Client: The target is the peptidyl-prolyl isomerase FKBP1B: MGVEIETISPGDGRTFPKKGQICVVHYTGMLQNGKKFDSSRDRNKPFKFRIGKQEVIKGFEEGTAQMSLGQRAKLTCTPDVAYGATGHPGVIPPNATLIFDVELLSLE
The starting binder is this nanobody: QLQLVESGGGLVQAGGSMRLSCAASGTISNYIMGWHRQAPGKQRELVAKILGRSTYYDDSVKGRFTISRDNTKNTVYLQMNSLKVEDTAVYYCAAVILLRPFLSYWGQGTQVTVSS

Computed backbone of the complex, before any changes:
Amino acid sequence: MGVEIETISPGDGRTFPKKGQICVVHYTGMLQNGKKFDSSRDRNKPFKFRIGKQEVIKGFEEGTAQMSLGQRAKLTCTPDVAYGATGHPGVIPPNATLIFDVELLSLE
Amino acid sequence: QLQLVESGGGLVQAGGSMRLSCAASGTISNYIMGWHRQAPGKQRELVAKILGRSTYYDDSVKGRFTISRDNTKNTVYLQMNSLKVEDTAVYYCAAVILLRPFLSYWGQGTQVTVSS
């Protein structure tokens, strides 16, 4: 199934991340039951990653690549684009579908 | 590049307590911080990890060890109580960003020796 994207707030609809750019985002990661496991907002510090370099889990990268500047979206990542059957013990259960609330703040 | 330096290891009698510290060269608030250990002739194993308020402990140390962090000092602690000879190992601090599973930072390790 991969990553599904649902817009929460629209972006500019024309400025999309290009391979090699740094995406600056805020995100909140949740399990399907709504339990938060991670958030850049709780740290009051945006998260940066270079897109197209496989620096982050596949679903997060593929989902963010489809967002335009300023967009806030809900990304639903099936296990095959997240942590798979292994999960991340103590944090992400095996075979977990993850939900990310992501806001694309800027591109650098 | 995040650098991690462990301290606080040494020799302790069985039943005793010891506190390990891991000083980081930068901000650790967005990392999963963890303690691993490697006994002679054994593979390195996860002991404990912490992300935000979520903690995880290996069953062999649950109830005896406590991981904590001080984000203002960029330091992670492992409080080890009721130590057993089986806890003898080199203890390593590790840092991983959850979203970046292919990048981890490791310290050089600190020896903990529990004598009977």
With residues numbered sequentially along each chain, not by an antibody scheme, what does the site look like?

Consultant: The target has a hydrophobic pocket lined by Y27, F47, V56, I57, F60 and F100, next to a patch formed by F37, Y83 and the loop from H88 to I92. Its charged D38, R43 and E55 lie nearby. The nanobody reaches into the pocket with CDR3, while CDR2 meets the loop and CDR1 meets R43. All the structures and effects here come from computer models, with no experimental testing.

Client: How does the variant K49F/L51D compare with the start?

Consultant: In the binder's CDR2, K49 lies against target H88 and P89, hydrogen bonding to H88 and the P89 backbone, while L51 grazes target F37 and V91. The pair is predicted to diminish binding. No reliable pose emerges. Phenylalanine cannot make lysine's hydrogen bonds, which may matter, but the two mutations' effects cannot be separated.

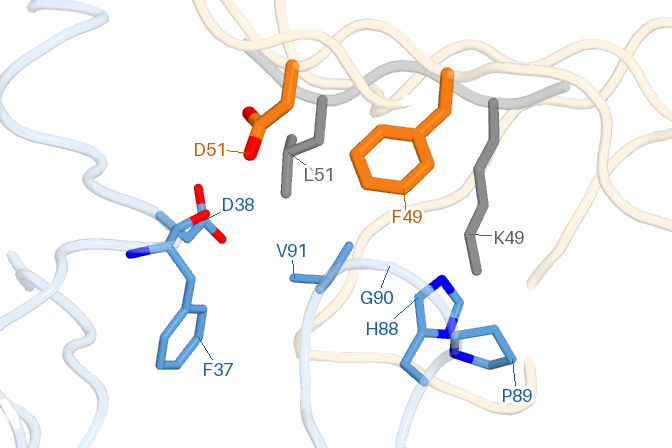
K49F/L51D near target H88, P89 and V91, with old side chains in gray, new ones in orange and target residues in blue. The close-ups each come from a single predicted structure, whose polar contacts are dashed; some don't hold up in repeat predictions, and the text doesn't count them.

Client: What about L99I in CDR3?

Consultant: Binder L99 sits in the pocket against target Y27, F47, V56, I57, F60 and F100, and its backbone hydrogen bonds to that of I57. The mutation is computed to be unfavorable, and the new contacts are uncertain. Isoleucine matches leucine in size but branches closer to the backbone, so shape probably matters here as well as hydrophobicity.

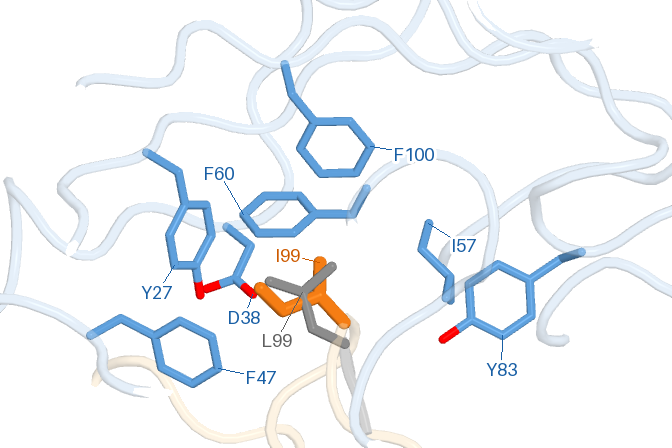
L99I among target Y27, F47, I57, F60 and F100.

Client: And L99Y?

Consultant: This puts a phenol ring where leucine meets the target's aromatic lining. It is predicted to diminish binding greatly. The model cannot place the variant with confidence; tyrosine may be too long and rigid, and its hydroxyl costly to bury.

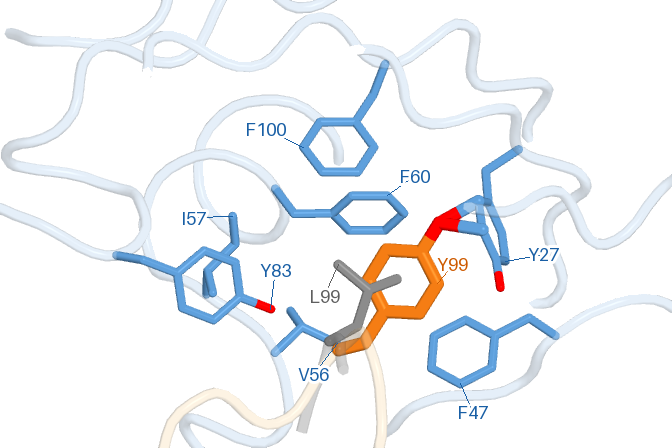
L99Y with target Y27, F47, V56, F60 and Y83.

Client: What does L99S do?

Consultant: A small polar side chain replaces the leucine that reaches target F60 and F100. The result is computed to be strongly unfavorable, with no dependable pose. Serine would presumably leave much of the pocket unfilled.

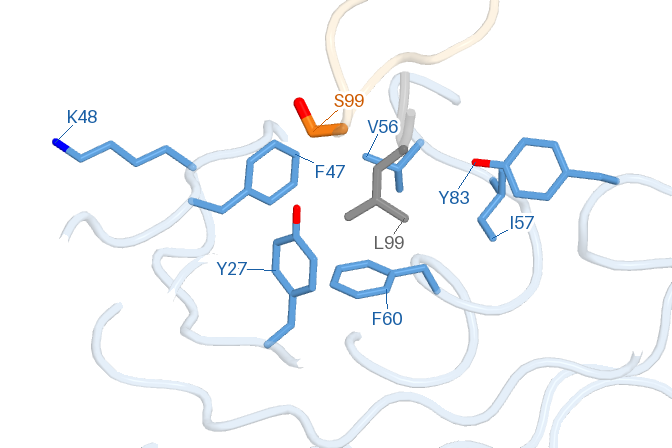
L99S laid onto the earlier design's pose, with target Y27, F47, I57 and F60.

Client: How about L99F?

Consultant: Here leucine's aromatic neighbors, including target Y27 and F100, are offered a purely hydrophobic ring. That is predicted to diminish binding sharply, and the contacts are unresolved. Since phenylalanine also fares poorly, tyrosine's hydroxyl is unlikely to be the whole problem. The bulk and flatness of the ring are a likelier shared cause.

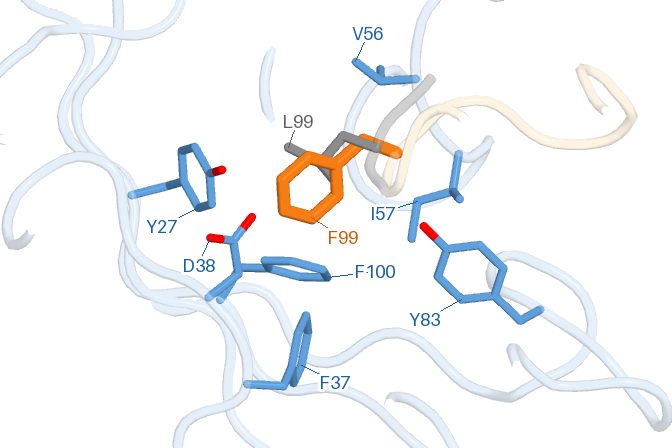
L99F near target Y27, F37, I57 and F100.

Client: What happens with I32R/Y56W?

Consultant: Binder I32, in CDR1, only brushes target H88 and V91, and binder Y56, in CDR2, rests on target G90. Together the mutations are computed to be unfavorable. The geometry is uncertain; larger side chains might crowd the target loop, though either mutation could be responsible.

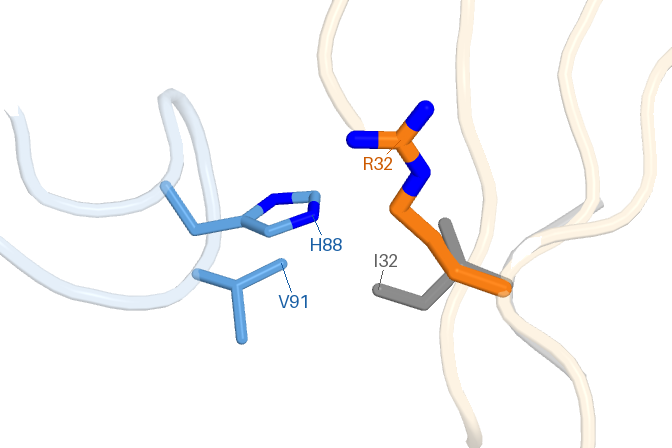
I32R laid onto the earlier design's pose, beside target H88 and V91.

Client: And Y56E alone?

Consultant: It swaps the ring lying on target G90 for a carboxylate, and is predicted to diminish binding. There is no trustworthy pose to inspect. Glycine leaves its backbone exposed for a flat ring to cover, and a flexible, charged glutamate probably does that job poorly.

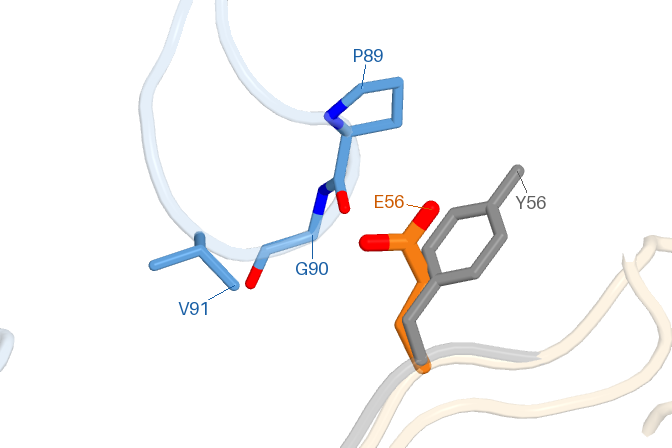
Y56E overlaid on the earlier design's pose, with target P89, G90 and V91.

Client: What is the prediction for L99K?

Consultant: Leucine's place among target Y27, F47 and F60 goes to a long chain with a positive tip. This is computed to be highly unfavorable, and the binder has no clear placement. The likely cost is stripping water from a charge inside a largely nonpolar pocket.

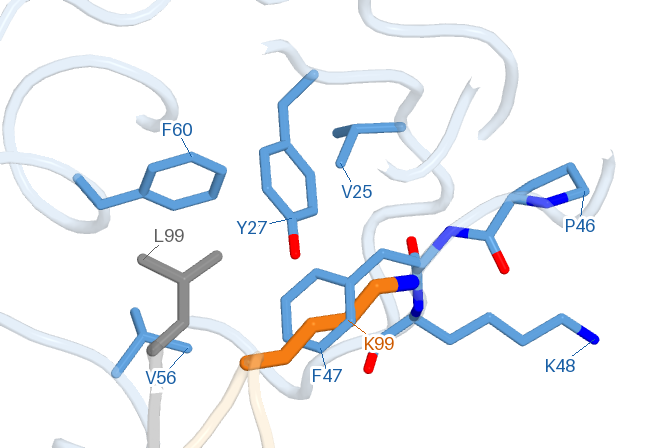
L99K set onto the earlier design's pose, with target Y27, F47, V56 and F60.

Client: How does R100N fare?

Consultant: In CDR3, binder R100 leans on target F47, hydrogen bonds to the backbone of target K48 and forms a salt bridge with target E55. Asparagine is predicted to diminish binding. Its contacts cannot be assigned, but being short and neutral, it cannot keep the salt bridge and probably struggles to reach the other partners.

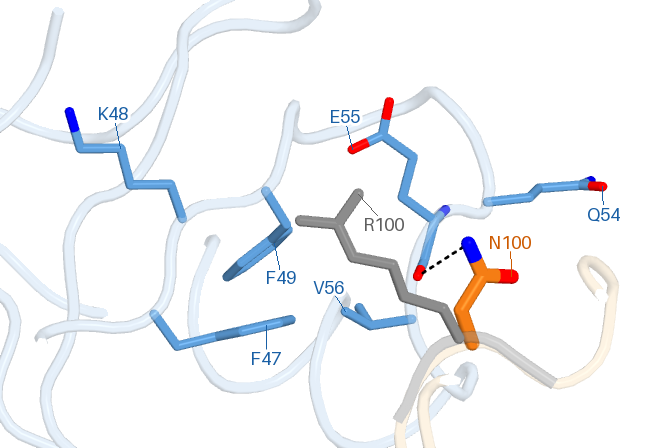
R100N near target F47, K48 and E55.

Client: What about L98Q?

Consultant: Binder L98, also in CDR3, nestles against target F37, Y83, H88, V91 and I92, with a hydrogen bond from its backbone to Y83. Glutamine is computed to be very unfavorable and yields no convincing pose. A polar amide seems ill suited to this mostly hydrophobic patch. The start remains the best design so far.

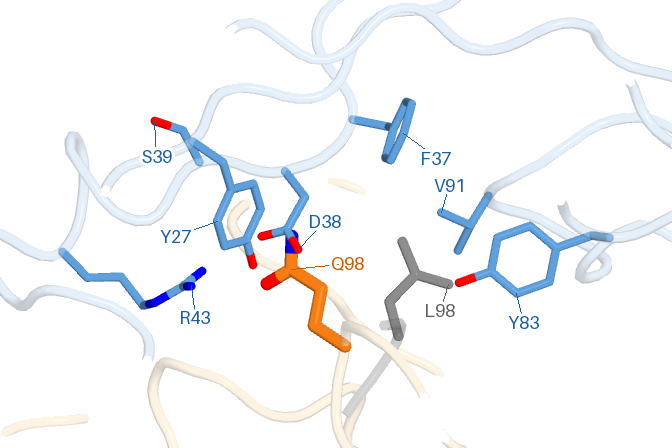
L98Q laid onto the earlier design's pose, with target F37, D38, Y83 and V91.

Client: And N30G?

Consultant: Binder N30, in CDR1, lies against target R43. Removing its side chain is predicted to boost binding, making this the best design so far. G30 hardly contacts R43, so added packing does not explain the gain. Glycine may let CDR1 adopt a more relaxed backbone conformation.

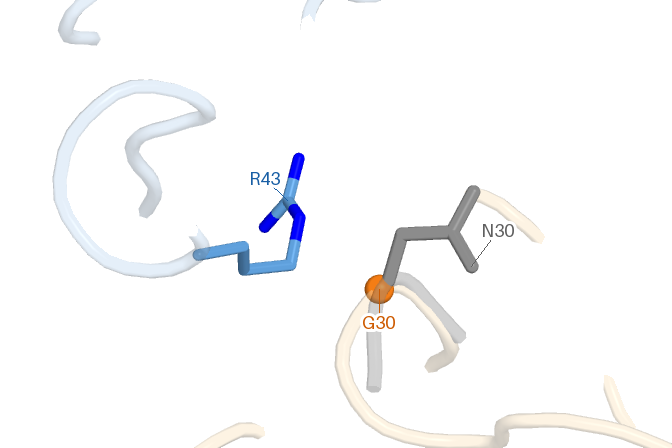
N30G beside target R43.

Client: With N30G carried forward, what does S54N/R100G do?

Consultant: Binder S54, in CDR2, just skims target G90, whereas R100 engages target F47, K48 and E55. The combination is predicted to diminish binding severely, leaving the pose undetermined. Losing the arginine side chain and loosening CDR3 is a plausible cause, in keeping with R100N, but S54N may contribute.

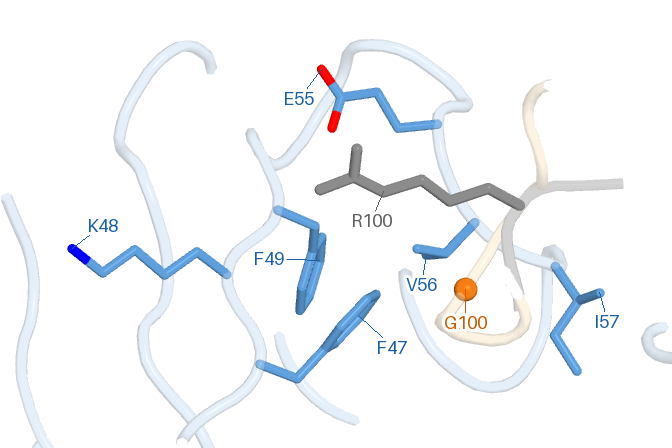
R100G overlaid on the earlier design's pose, with target F47, K48 and E55.

Client: How about I32V?

Consultant: In the best design so far, binder I32 sits against target H88. Binding is predicted to be essentially unchanged, so I32 stays. Valine keeps the H88 contact, suggesting that isoleucine's extra carbon adds little.

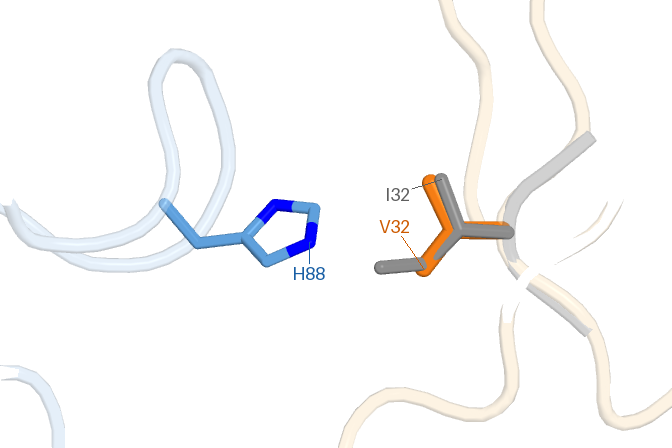
I32V next to target H88.

Client: What of L99Y/P101I?

Consultant: Binder L99 fills the pocket, and its CDR3 neighbor P101 rests against target I57. This variant is computed to be strongly unfavorable, with no reliable structure. L99Y alone carries a large penalty in the starting design and could account for this, so the value of the proline remains unclear.

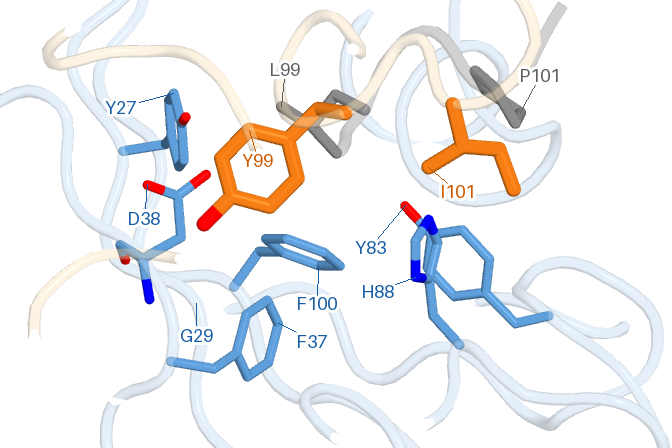
L99Y/P101I set onto the earlier design's pose, with target Y27, F37, Y83 and F100.

Client: And S29I/G52D?

Consultant: Binder S29, in CDR1, makes only glancing contact with target R43, and binder G52, in CDR2, has no consistent partner. The pair is predicted to boost binding and joins N30G in the best design so far. I29 now packs against R43, while binder L98 gains contact with target D38, and binder P101 with target Y83. D52 sits near D38, a like charge that would ordinarily repel it. The added packing may outweigh that, but neither mutation can be credited alone.

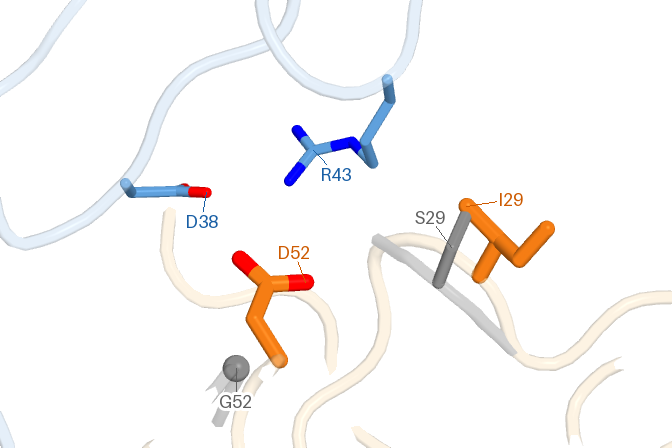
S29I/G52D with target D38 and R43.

Client: On that background, how does L98I/L99I do?

Consultant: Binder L98 covers the patch around target F37 and Y83, and L99 occupies the adjoining pocket. Changing both is computed to be heavily unfavorable, and the contacts cannot be trusted. Branching next to the backbone may distort this stretch of CDR3. That fits L99I alone, though the share due to L98I is unknown.

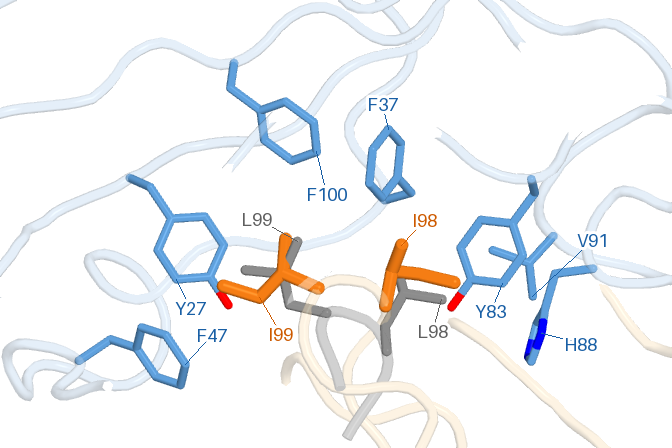
L98I/L99I among target Y27, F37, F47, Y83 and F100.

Client: What does L99G give?

Consultant: It removes the side chain touching target Y27, F47, I57, F60 and F100. That is predicted to diminish binding greatly, and no clear pose results. Glycine could in principle keep the backbone hydrogen bond to I57, so the empty pocket or added flexibility is the likelier problem.

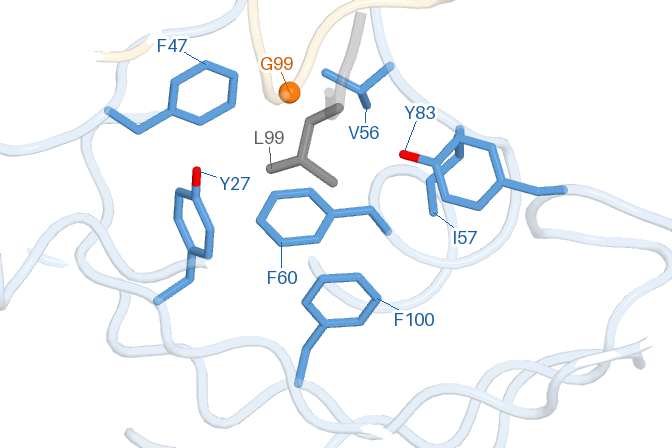
L99G laid onto the earlier design's pose, with target Y27, F47, I57 and F60.

Client: And S104K?

Consultant: Binder S104 is in CDR3, with no persistent target contact. Lysine there is computed to be favorable and is kept in the best design so far. K104 has no steady partner on the target either, so its contacts do not explain the gain; an indirect effect on the loop is possible.

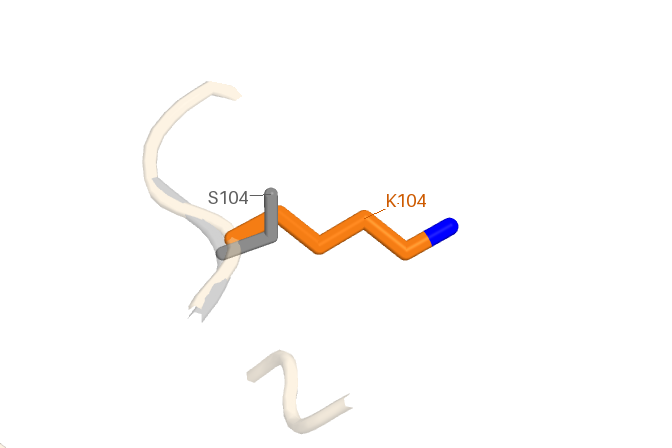
S104K, with no target residue close enough to be drawn.

Client: Which design comes out best overall?

Consultant: The one carrying S29I/N30G/G52D/S104K: QLQLVESGGGLVQAGGSMRLSCAASGTIIGYIMGWHRQAPGKQRELVAKILDRSTYYDDSVKGRFTISRDNTKNTVYLQMNSLKVEDTAVYYCAAVILLRPFLKYWGQGTQVTVSS
Together these mutations are predicted to boost binding greatly over the start, and the interface is modelled with confidence. Binder D52 remains near target D38 but also forms a salt bridge with target R43, which may offset the repulsion. Binder L51 lies against D38, and binder I97 against target F47.

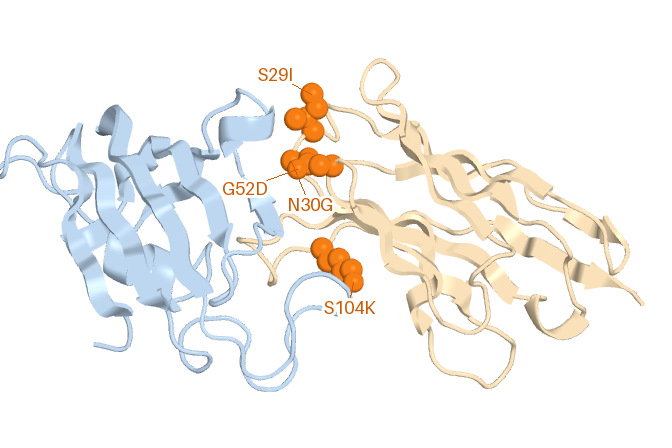
The whole final complex, with the target in pale blue, the binder in pale orange and side chains that differ from the start as orange spheres.

Client: So what does this target want from a binder?

Consultant: Above all, the predictions favor two leucines in CDR3: L99 in the aromatic pocket and L98 on the neighboring hydrophobic patch, each with a backbone hydrogen bond. Around them, they favor binder R100 reaching target E55, and binder Y56 lying on target G90. Binder K49, as a hydrogen bond donor to the target's H88 loop, also looks worth keeping, though that evidence comes from a double mutation.

At the binder's periphery, they favor G30, the pair I29 and D52 near target R43, and K104, while position 32 accepts valine as well as isoleucine. They argue against a polar residue at 98, a short one at 100 or an acidic one at 56, and against replacing L99 with anything tiny, aromatic, charged or branched next to the backbone.